# Shaping a nanobody against a Pseudomonas antibiotic biosynthesis monooxygenase

The surface in question lies toward the C-terminal end of a Pseudomonas antibiotic biosynthesis monooxygenase, where a helical stretch runs beside a β-strand. Our binder is a nanobody, a single antibody domain with three variable loops, CDR1 to CDR3, on a supporting framework.

The target sequence: MTTHHLAYVRACRGRSTQLGAYLRDLQEPVARLPGCLAFNVEPLPGGVWRLQGSWESLAARQRFFTAPLLQEMFSGLLRDGLLGSLECQSDEHG

The starting nanobody: QVQLVETGGGLVQPGGSLRLSCTASGFTFDIILATWYRQAPGKQRELVAVIIGDGGNTNYTDSVRGRFTISRDNTKNMVYLQMNSLKPEDTAVYYCNVHGAGSWGQGTQVTVSS

Folding the sequences together gives this model.
Amino acid sequence: MTTHHLAYVRACRGRSTQLGAYLRDLQEPVARLPGCLAFNVEPLPGGVWRLQGSWESLAARQRFFTAPLLQEMFSGLLRDGLLGSLECQSDEHG
Amino acid sequence: QVQLVETGGGLVQPGGSLRLSCTASGFTFDIILATWYRQAPGKQRELVAVIIGDGGNTNYTDSVRGRFTISRDNTKNMVYLQMNSLKPEDTAVYYCNVHGAGSWGQGTQVTVSS
Repeated sequence: MTTHHLAYVRACRGRSTQLGAYLRDLQEPVARLPGCLAFNVEPLPGGVWRLQGSWESLAARQRFFTAPLLQEMFSGLLRDGLLGSLECQSDEHG
Repeated sequence: QVQLVETGGGLVQPGGSLRLSCTASGFTFDIILATWYRQAPGKQRELVAVIIGDGGNTNYTDSVRGRFTISRDNTKNMVYLQMNSLKPEDTAVYYCNVHGAGSWGQGTQVTVSS
């Protein structure tokens, strides 16, 4: 049951390059997580970054959302004042 | 589609407390990420707190760390923000967002004023 998620991460004003560095550093570690089929980080206009993940199962995707590497990333983003907004979407089929 | 309703705002004196609630409905899948944002007049919306996964993964901006606590009740699809030691700088409209939501709720006004 392949599942997907899409996140749009907007930097605080003037912080997009620093935010992007944090987000790009996730690509290799996330791609190595069990059940990860793809994980991509792409800059968009307006200080926005798009993260796209594909997972073998809902369980694999849920393990990603509880992974310590994600907690550490958010802690750093919030401590350094980089994260302006976060919106997430997932497919409804699982 | 996911629908969000924020409640619990109000007028409070500096040093006071408020508990905000976010009711999320219209789900066809489990919520595993929720956030609180705030927007003061004339400013951009800023993220305040995030809770991820089974609820043990929480993080906050430095301006609220130690004063605000995000939590959720998975059985009721509710997300909360406990706000203690409130300051005038916390005055804003507060919005929640959850994994899967495509739009914002109306928000709830928090005003901290003597």

Residues are numbered sequentially along each chain, without an antibody numbering scheme. Every structure and outcome here is a computed prediction, and none is a laboratory measurement. Each mutant is made from, and compared with, the best design so far, called the working design. At the outset this is the starting nanobody, which has no reliable placement on the target.

## 1. Val50Glu

How does Val50Glu fare against the working design? It is predicted to fare worse. A small hydrophobic side chain in CDR2 becomes longer and negatively charged. Neither version settles into a dependable pose, so no contact explains the loss.

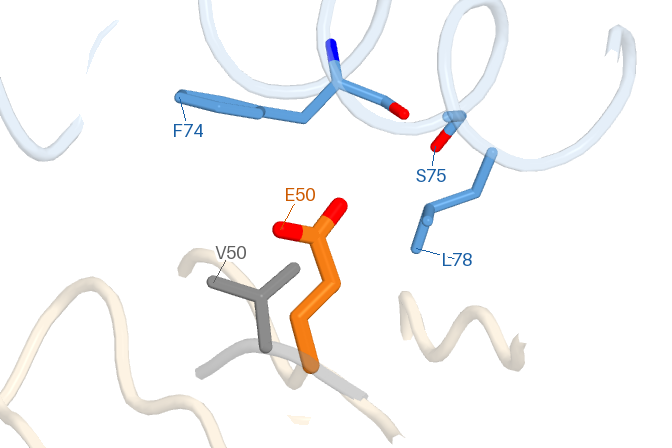
Val50Glu near target Phe74, Ser75 and Leu78, with the old side chain gray, the new one orange and target residues blue. The close-ups each come from a single predicted structure, whose polar contacts are dashed; the text follows the consensus of the predictions, so the two can differ.

## 2. Asp30Asn/Ile32Ser

Would Asp30Asn/Ile32Ser be preferred for engaging the target? No, the working design is predicted to bind better. CDR1 gives up both a negative charge and a hydrophobic side chain. The pose stays uncertain, and we cannot say which change matters.

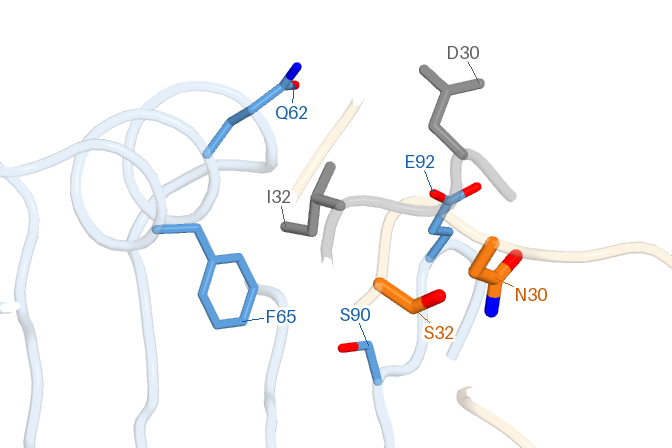
Asp30Asn/Ile32Ser with target Gln62, Phe65, Ser90 and Glu92.

## 3. Asp30Glu/Thr35Glu

Is Asp30Glu/Thr35Glu good or bad for binding? Bad, according to the prediction. One acidic side chain in CDR1 is lengthened and another is introduced, with no trustworthy interface to inspect before or after.

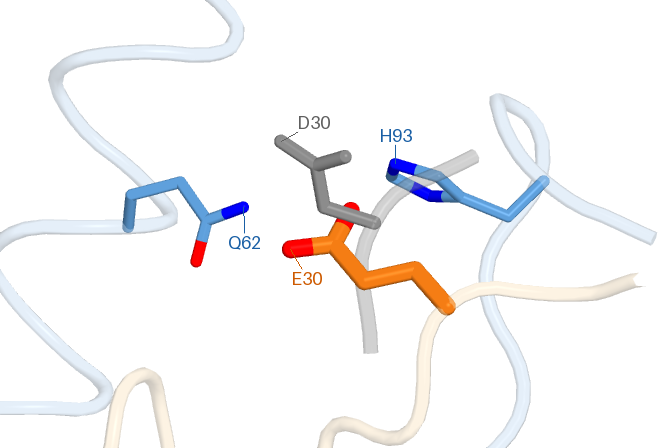
Asp30Glu with target Gln62 and His93.

## 4. Ile32Gln/Ala101Ile

How would Ile32Gln/Ala101Ile change the interaction? It is expected to weaken it. CDR1 becomes more polar while CDR3 gains hydrophobic bulk. Both losing mutants at position 32 replace isoleucine with something polar, but each carries a second mutation and lacks a firm pose.

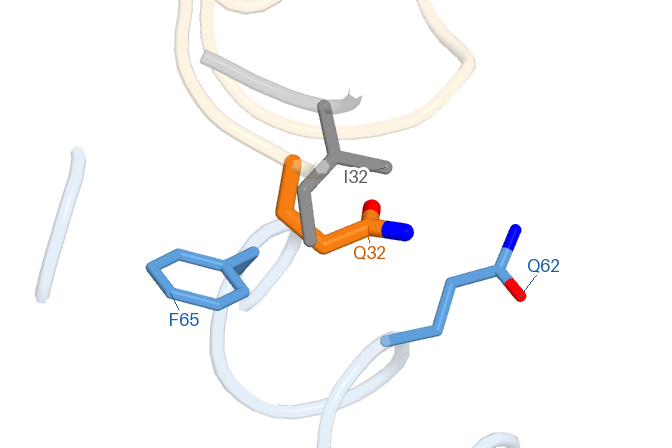
Ile32Gln with target Gln62 and Phe65.

## 5. Leu33Trp

Does Leu33Trp favor or disfavor binding? The prediction disfavors it. A large aromatic ring system offers CDR1 more hydrophobic surface but needs more room. With the placement still unresolved, the cause remains open.

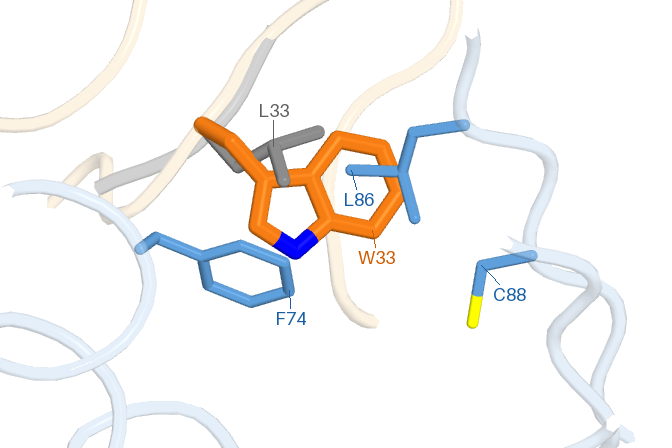
Leu33Trp with target Phe74, Leu86 and Cys88, the old binder laid onto the new pose.

## 6. Asp54Glu/Asn97Ala

Would Asp54Glu/Asn97Ala hurt how the nanobody sticks? Yes, it is predicted to hurt. The acid in CDR2 grows by one carbon, and CDR3 loses an amide. Again there are no reliable contacts to interpret, and the starting nanobody remains the working design.

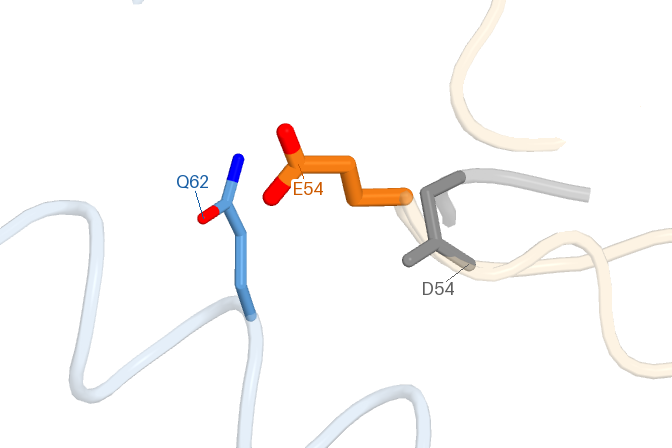
Asp54Glu with target Gln62, the old binder laid onto the new pose.

## 7. Thr58Gly/Ala101Leu

How does Thr58Gly/Ala101Leu compare with the working design? It is predicted to fare far better, and both mutations are carried forward.

A credible pose appears, though the new residues contribute little direct contact. Gly58 in CDR2 has no consistent partner, and Leu101 in CDR3 only grazes target Cys88. The benefit may be indirect, perhaps through the backbone freedom of glycine, but neither mutation is tested alone.

Unchanged residues form the interface. The binder's Val50 rests against target Leu78, Ile52 makes a backbone hydrogen bond to target Gln71, and His99 pairs its backbone with that of target Cys88.

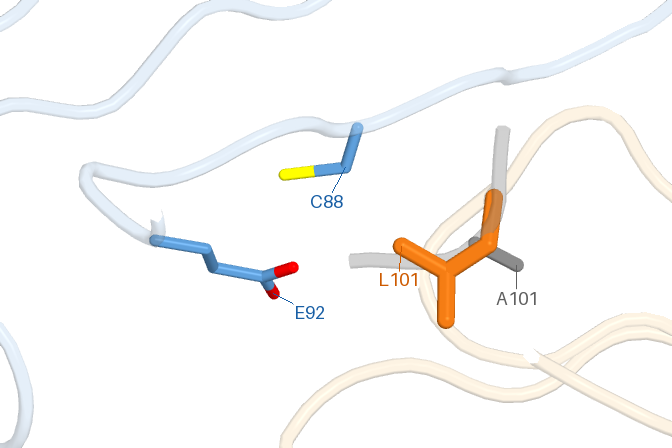
Ala101Leu with target Cys88 and Glu92.

## 8. Gly53Asp/Gly55Ile

Would Gly53Asp/Gly55Ile be the preferred binder? No, it is predicted to bind far worse. In the working design, Gly53 brushes target Phe65 and Thr66, while Gly55 makes no lasting contact. Replacing both costs the reliable pose. Glycine permits backbone angles that other residues resist, so these two may matter for the shape of CDR2.

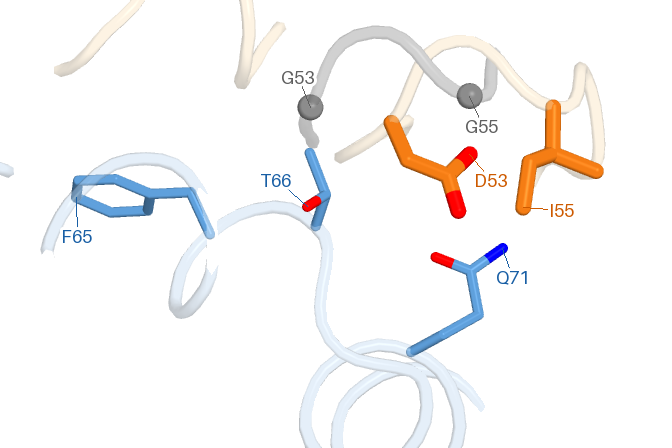
Gly53Asp/Gly55Ile with target Phe65, Thr66 and Gln71.

## 9. Val50Asn/His99Tyr

Is Val50Asn/His99Tyr good or bad for binding? Very bad, by prediction. Val50 lies against target Leu78 and His99 holds the backbone hydrogen bond to target Cys88, but the mutant has no dependable placement. A polar amide may suit the leucine poorly, or tyrosine may crowd CDR3 beside the strand.

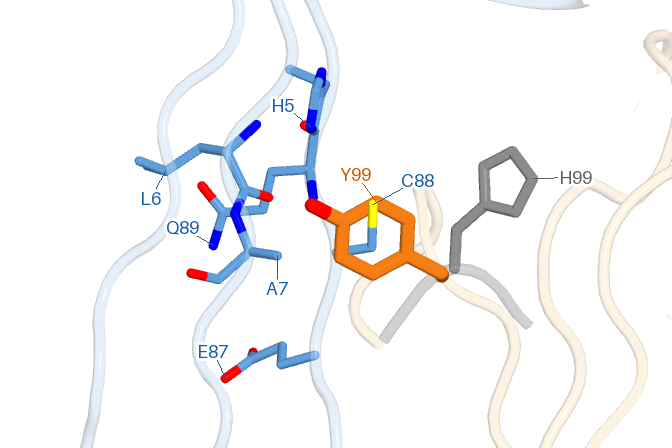
His99Tyr with target His5, Leu6, Ala7, Glu87, Cys88 and Gln89, the mutant laid onto the earlier design's pose.

## 10. Gly53Asp

How would Gly53Asp alone change the interaction? It is expected to weaken it. Where glycine skims target Phe65 and Thr66, aspartate presses against Thr66. Elsewhere, the binder's Val50 shifts from target Leu78 to Phe74, and Ile52 loses its hydrogen bond to target Gln71. The added side chain seems to nudge CDR2 out of position. Mutant 8 falls further, suggesting that Gly55Ile adds a cost there.

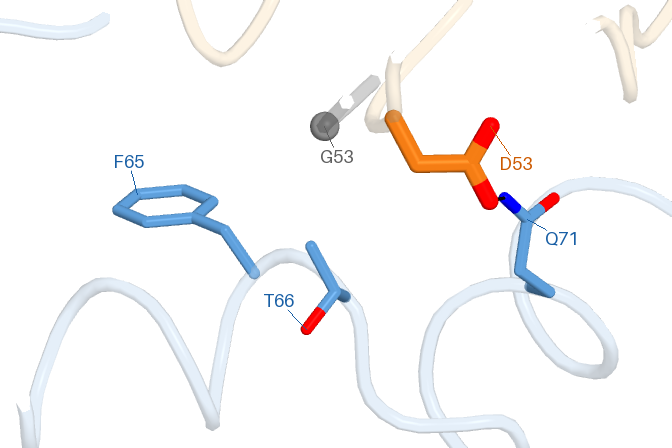
Gly53Asp with target Phe65, Thr66 and Gln71.

## 11. Asn59Met

Does Asn59Met favor or disfavor binding? It strongly favors predicted binding, and the mutant becomes the working design.

Asn59 in CDR2 lies against target Phe74, Ser75 and Leu78 and hydrogen-bonds to the Ser75 backbone. Methionine gives up that bond and settles against Gln71, Phe74 and Ser75. Its flexible, nonpolar side chain probably fits this helical surface better, and it costs less to remove from water than an amide.

The binder also gains contacts along the target strand: Leu33 with Glu87, Leu47 with Gly84, and Ile52 with Leu86. His99 loses its backbone bond to target Cys88, so better packing appears to outweigh the lost hydrogen bonds.

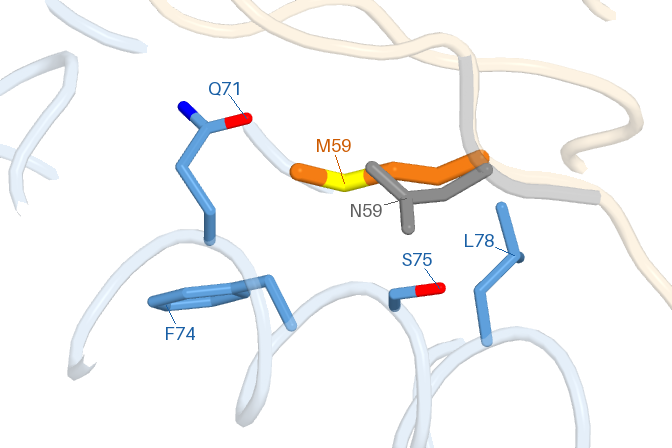
Asn59Met with target Gln71, Phe74, Ser75 and Leu78.

## 12. His99Phe/Gly100Ala

Would His99Phe/Gly100Ala hurt the nanobody's grip? Yes, it is predicted to hurt badly. In the working design, His99 lightly touches target Cys88 and Gln89, and Gly100 pairs its backbone with Cys88. Phe99 makes fuller contact with Cys88, but Ala100 loses the hydrogen bond and merely grazes target Ser90. Either added bulk or lost flexibility could disturb how CDR3 meets the strand.

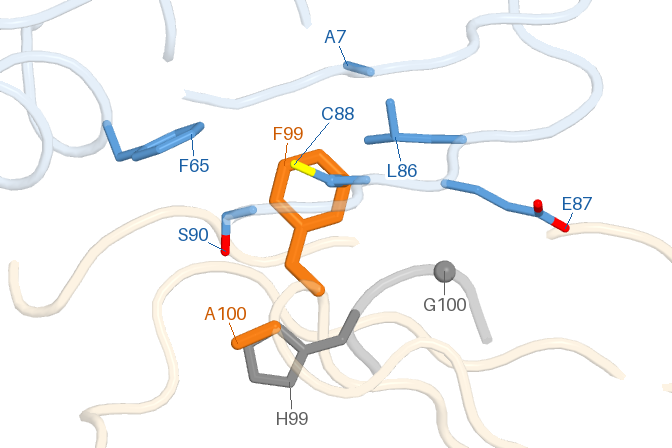
His99Phe/Gly100Ala with target Ala7, Phe65, Leu86, Glu87, Cys88 and Ser90.

## 13. Gly53Ile/Gly55Pro

How does Gly53Ile/Gly55Pro fare against the working design? It is predicted to fare far worse. Ile53 turns a light touch on target Phe65 and Thr66 into real packing, while Pro55 loses glycine's faint contact with Thr66. The binder's His99 also leans on target Cys88 and regains its backbone bond there.

However, Ile52 loses both target Leu86 and its hydrogen bond to Gln71, and Leu47 leaves target Gly84. As in mutant 10, more contact at position 53 comes with less at position 52, which suggests a displaced loop.

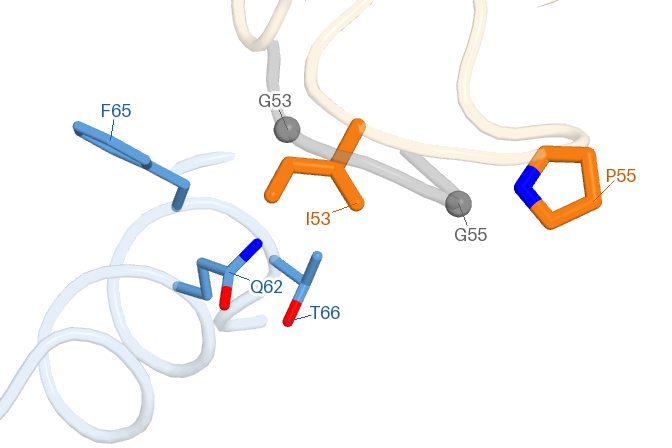
Gly53Ile/Gly55Pro with target Gln62, Phe65 and Thr66.

## 14. Gly55Tyr

Would Gly55Tyr be preferred for engaging the target? No, the working design is expected to bind better. Tyrosine only brushes target Thr66, just as glycine does, so contacts do not explain the decline. A preference for glycine in the CDR2 backbone would fit all three replacements tried here.

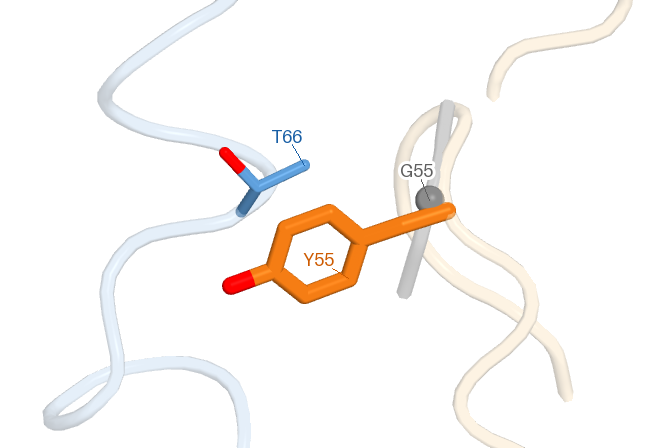
Gly55Tyr with target Thr66.

## 15. Val50Tyr/Gly56Leu

Is Val50Tyr/Gly56Leu good or bad for binding? The prediction says very bad. Val50 sits against target Leu78, and Gly56 skims target Thr66 and Gln71. With both enlarged, the pose becomes unreliable. Crowding is plausible at either site.

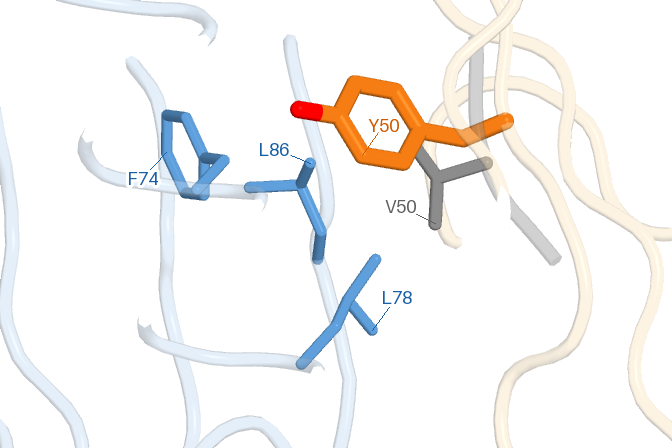
Val50Tyr with target Phe74, Leu78 and Leu86.

## 16. Leu33Pro/Ile52Lys

How would Leu33Pro/Ile52Lys change the interaction? It is expected to weaken it greatly. Leu33 lies along target Leu86, Glu87 and Cys88. Ile52 nestles among target Phe65, Phe74 and Leu86 while hydrogen-bonding to Gln71. No credible pose survives the pair. Lysine would bring a charge into a hydrophobic cluster, and proline restricts the CDR1 backbone, so either could be responsible.

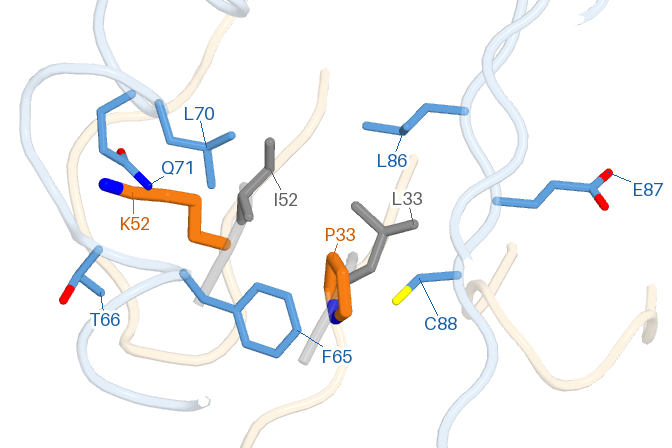
Leu33Pro/Ile52Lys with target Phe65, Thr66, Leu70, Gln71, Leu86, Glu87 and Cys88, the mutant laid onto the earlier design's pose.

## 17. Val50Phe

Does Val50Phe favor or disfavor binding? It strongly disfavors predicted binding. Valine contacts target Leu78, whereas phenylalanine also reaches Phe74, Leu83 and Leu86. Its neighbors pay for this: the binder's Leu47 loses target Leu78 and Gly84, and Met59 loses target Ser75. The ring probably acts as a wedge. Together with the glutamate, asparagine and tyrosine mutants, this points to a site suited to something small and nonpolar.

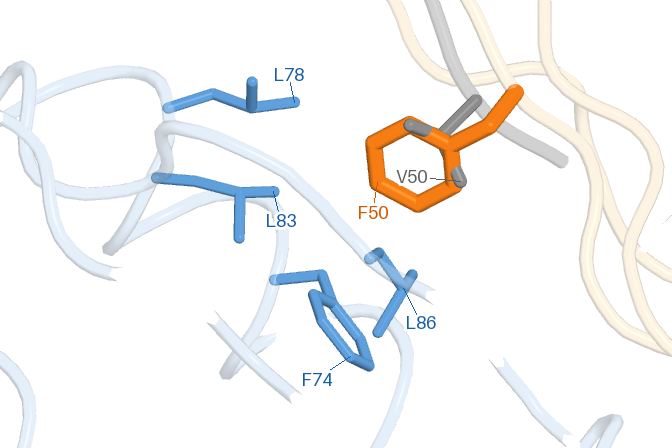
Val50Phe with target Phe74, Leu78, Leu83 and Leu86.

## 18. Asp54Gly

Would Asp54Gly hurt how the nanobody sticks? Yes, it is predicted to hurt. Both residues make only glancing contact with target Thr66, which leaves the result unexplained. Aspartate may help organize this glycine-rich part of CDR2.

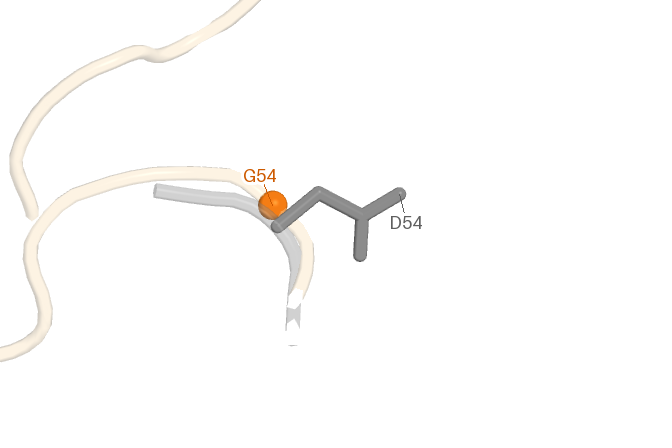
Asp54Gly, with no target residue close enough to be drawn.

## 19. Ile32Leu/His99Asn

How does Ile32Leu/His99Asn compare with the working design? It is predicted to fare better, and both mutations are kept.

Ile32 contacts target Phe65. Leucine, branching farther from the backbone, retains that contact and adds target Cys88 and Gln89, linking helix and strand. Asn99 replaces histidine's light touch on Cys88 and Gln89 with a backbone-to-backbone hydrogen bond to Cys88, though the binder's Leu33 loses target Glu87. A compact residue at 99 may ease CDR3 toward the strand, consistent with the poor tyrosine and phenylalanine mutants. The credit belongs to the pair.

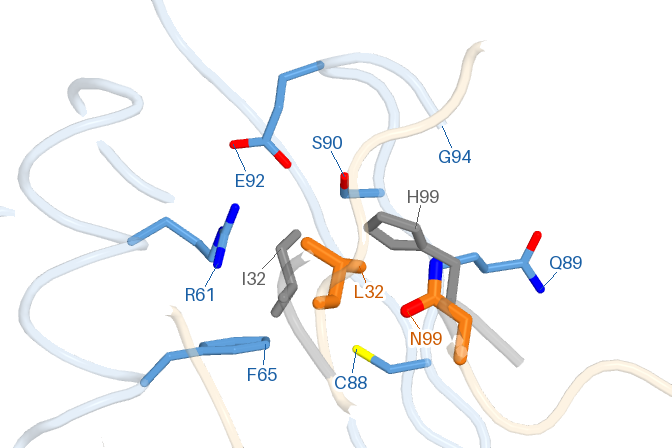
Ile32Leu/His99Asn with target Arg61, Phe65, Cys88, Gln89, Ser90, Glu92 and Gly94.

## What the target asks of a binder

The best design overall carries Ile32Leu/Thr58Gly/Asn59Met/His99Asn/Ala101Leu. It is predicted to bind far better than the starting nanobody, with a confidently modelled interface.

Its sequence: QVQLVETGGGLVQPGGSLRLSCTASGFTFDILLATWYRQAPGKQRELVAVIIGDGGNGMYTDSVRGRFTISRDNTKNMVYLQMNSLKPEDTAVYYCNVNGLGSWGQGTQVTVSS

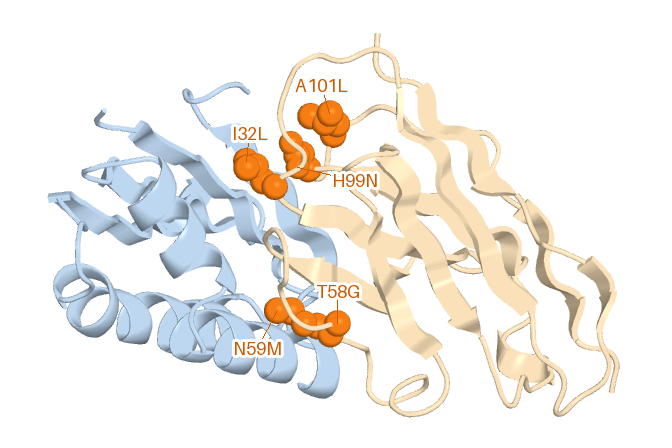
The whole final complex, with the target pale blue, the binder pale orange and side chains that differ from the start as orange spheres.

The predictions favor well-fitted aliphatic side chains across the target's hydrophobic patch. The binder's Ile52 meets target Phe65, Phe74 and Leu86, while Leu32 and Leu33 extend coverage to Cys88 and Gln89. A small Val50 on target Leu78 leaves room for framework Leu47 against Leu78, Leu83 and Gly84. Flexible Met59 on target Gln71, Phe74 and Ser75 is the one gain traced to a single mutation.

The hydrogen bonds rely on backbone atoms: binder Ile52 and Asn57 to target Gln71, Tyr60 to target Arg79, and compact Asn99 to target Cys88. Framework Thr61 also contacts target Leu78. The binder's Arg65 lies against target Arg79, a meeting of like charges that no mutant tests.

The predictions also favor keeping Gly53, Asp54 and Gly55, along with the Gly58/Leu101 pair. They discourage charge or aromatic bulk at 50 and tryptophan at 33. Less certainly, since the evidence comes from double mutants, they discourage polar residues at 32, proline at 33, charge at 52, tyrosine or phenylalanine at 99, and enlarging Gly56 or Gly100. On this surface, extra contact at one position tends to lower predicted binding when it pulls neighboring residues off the target.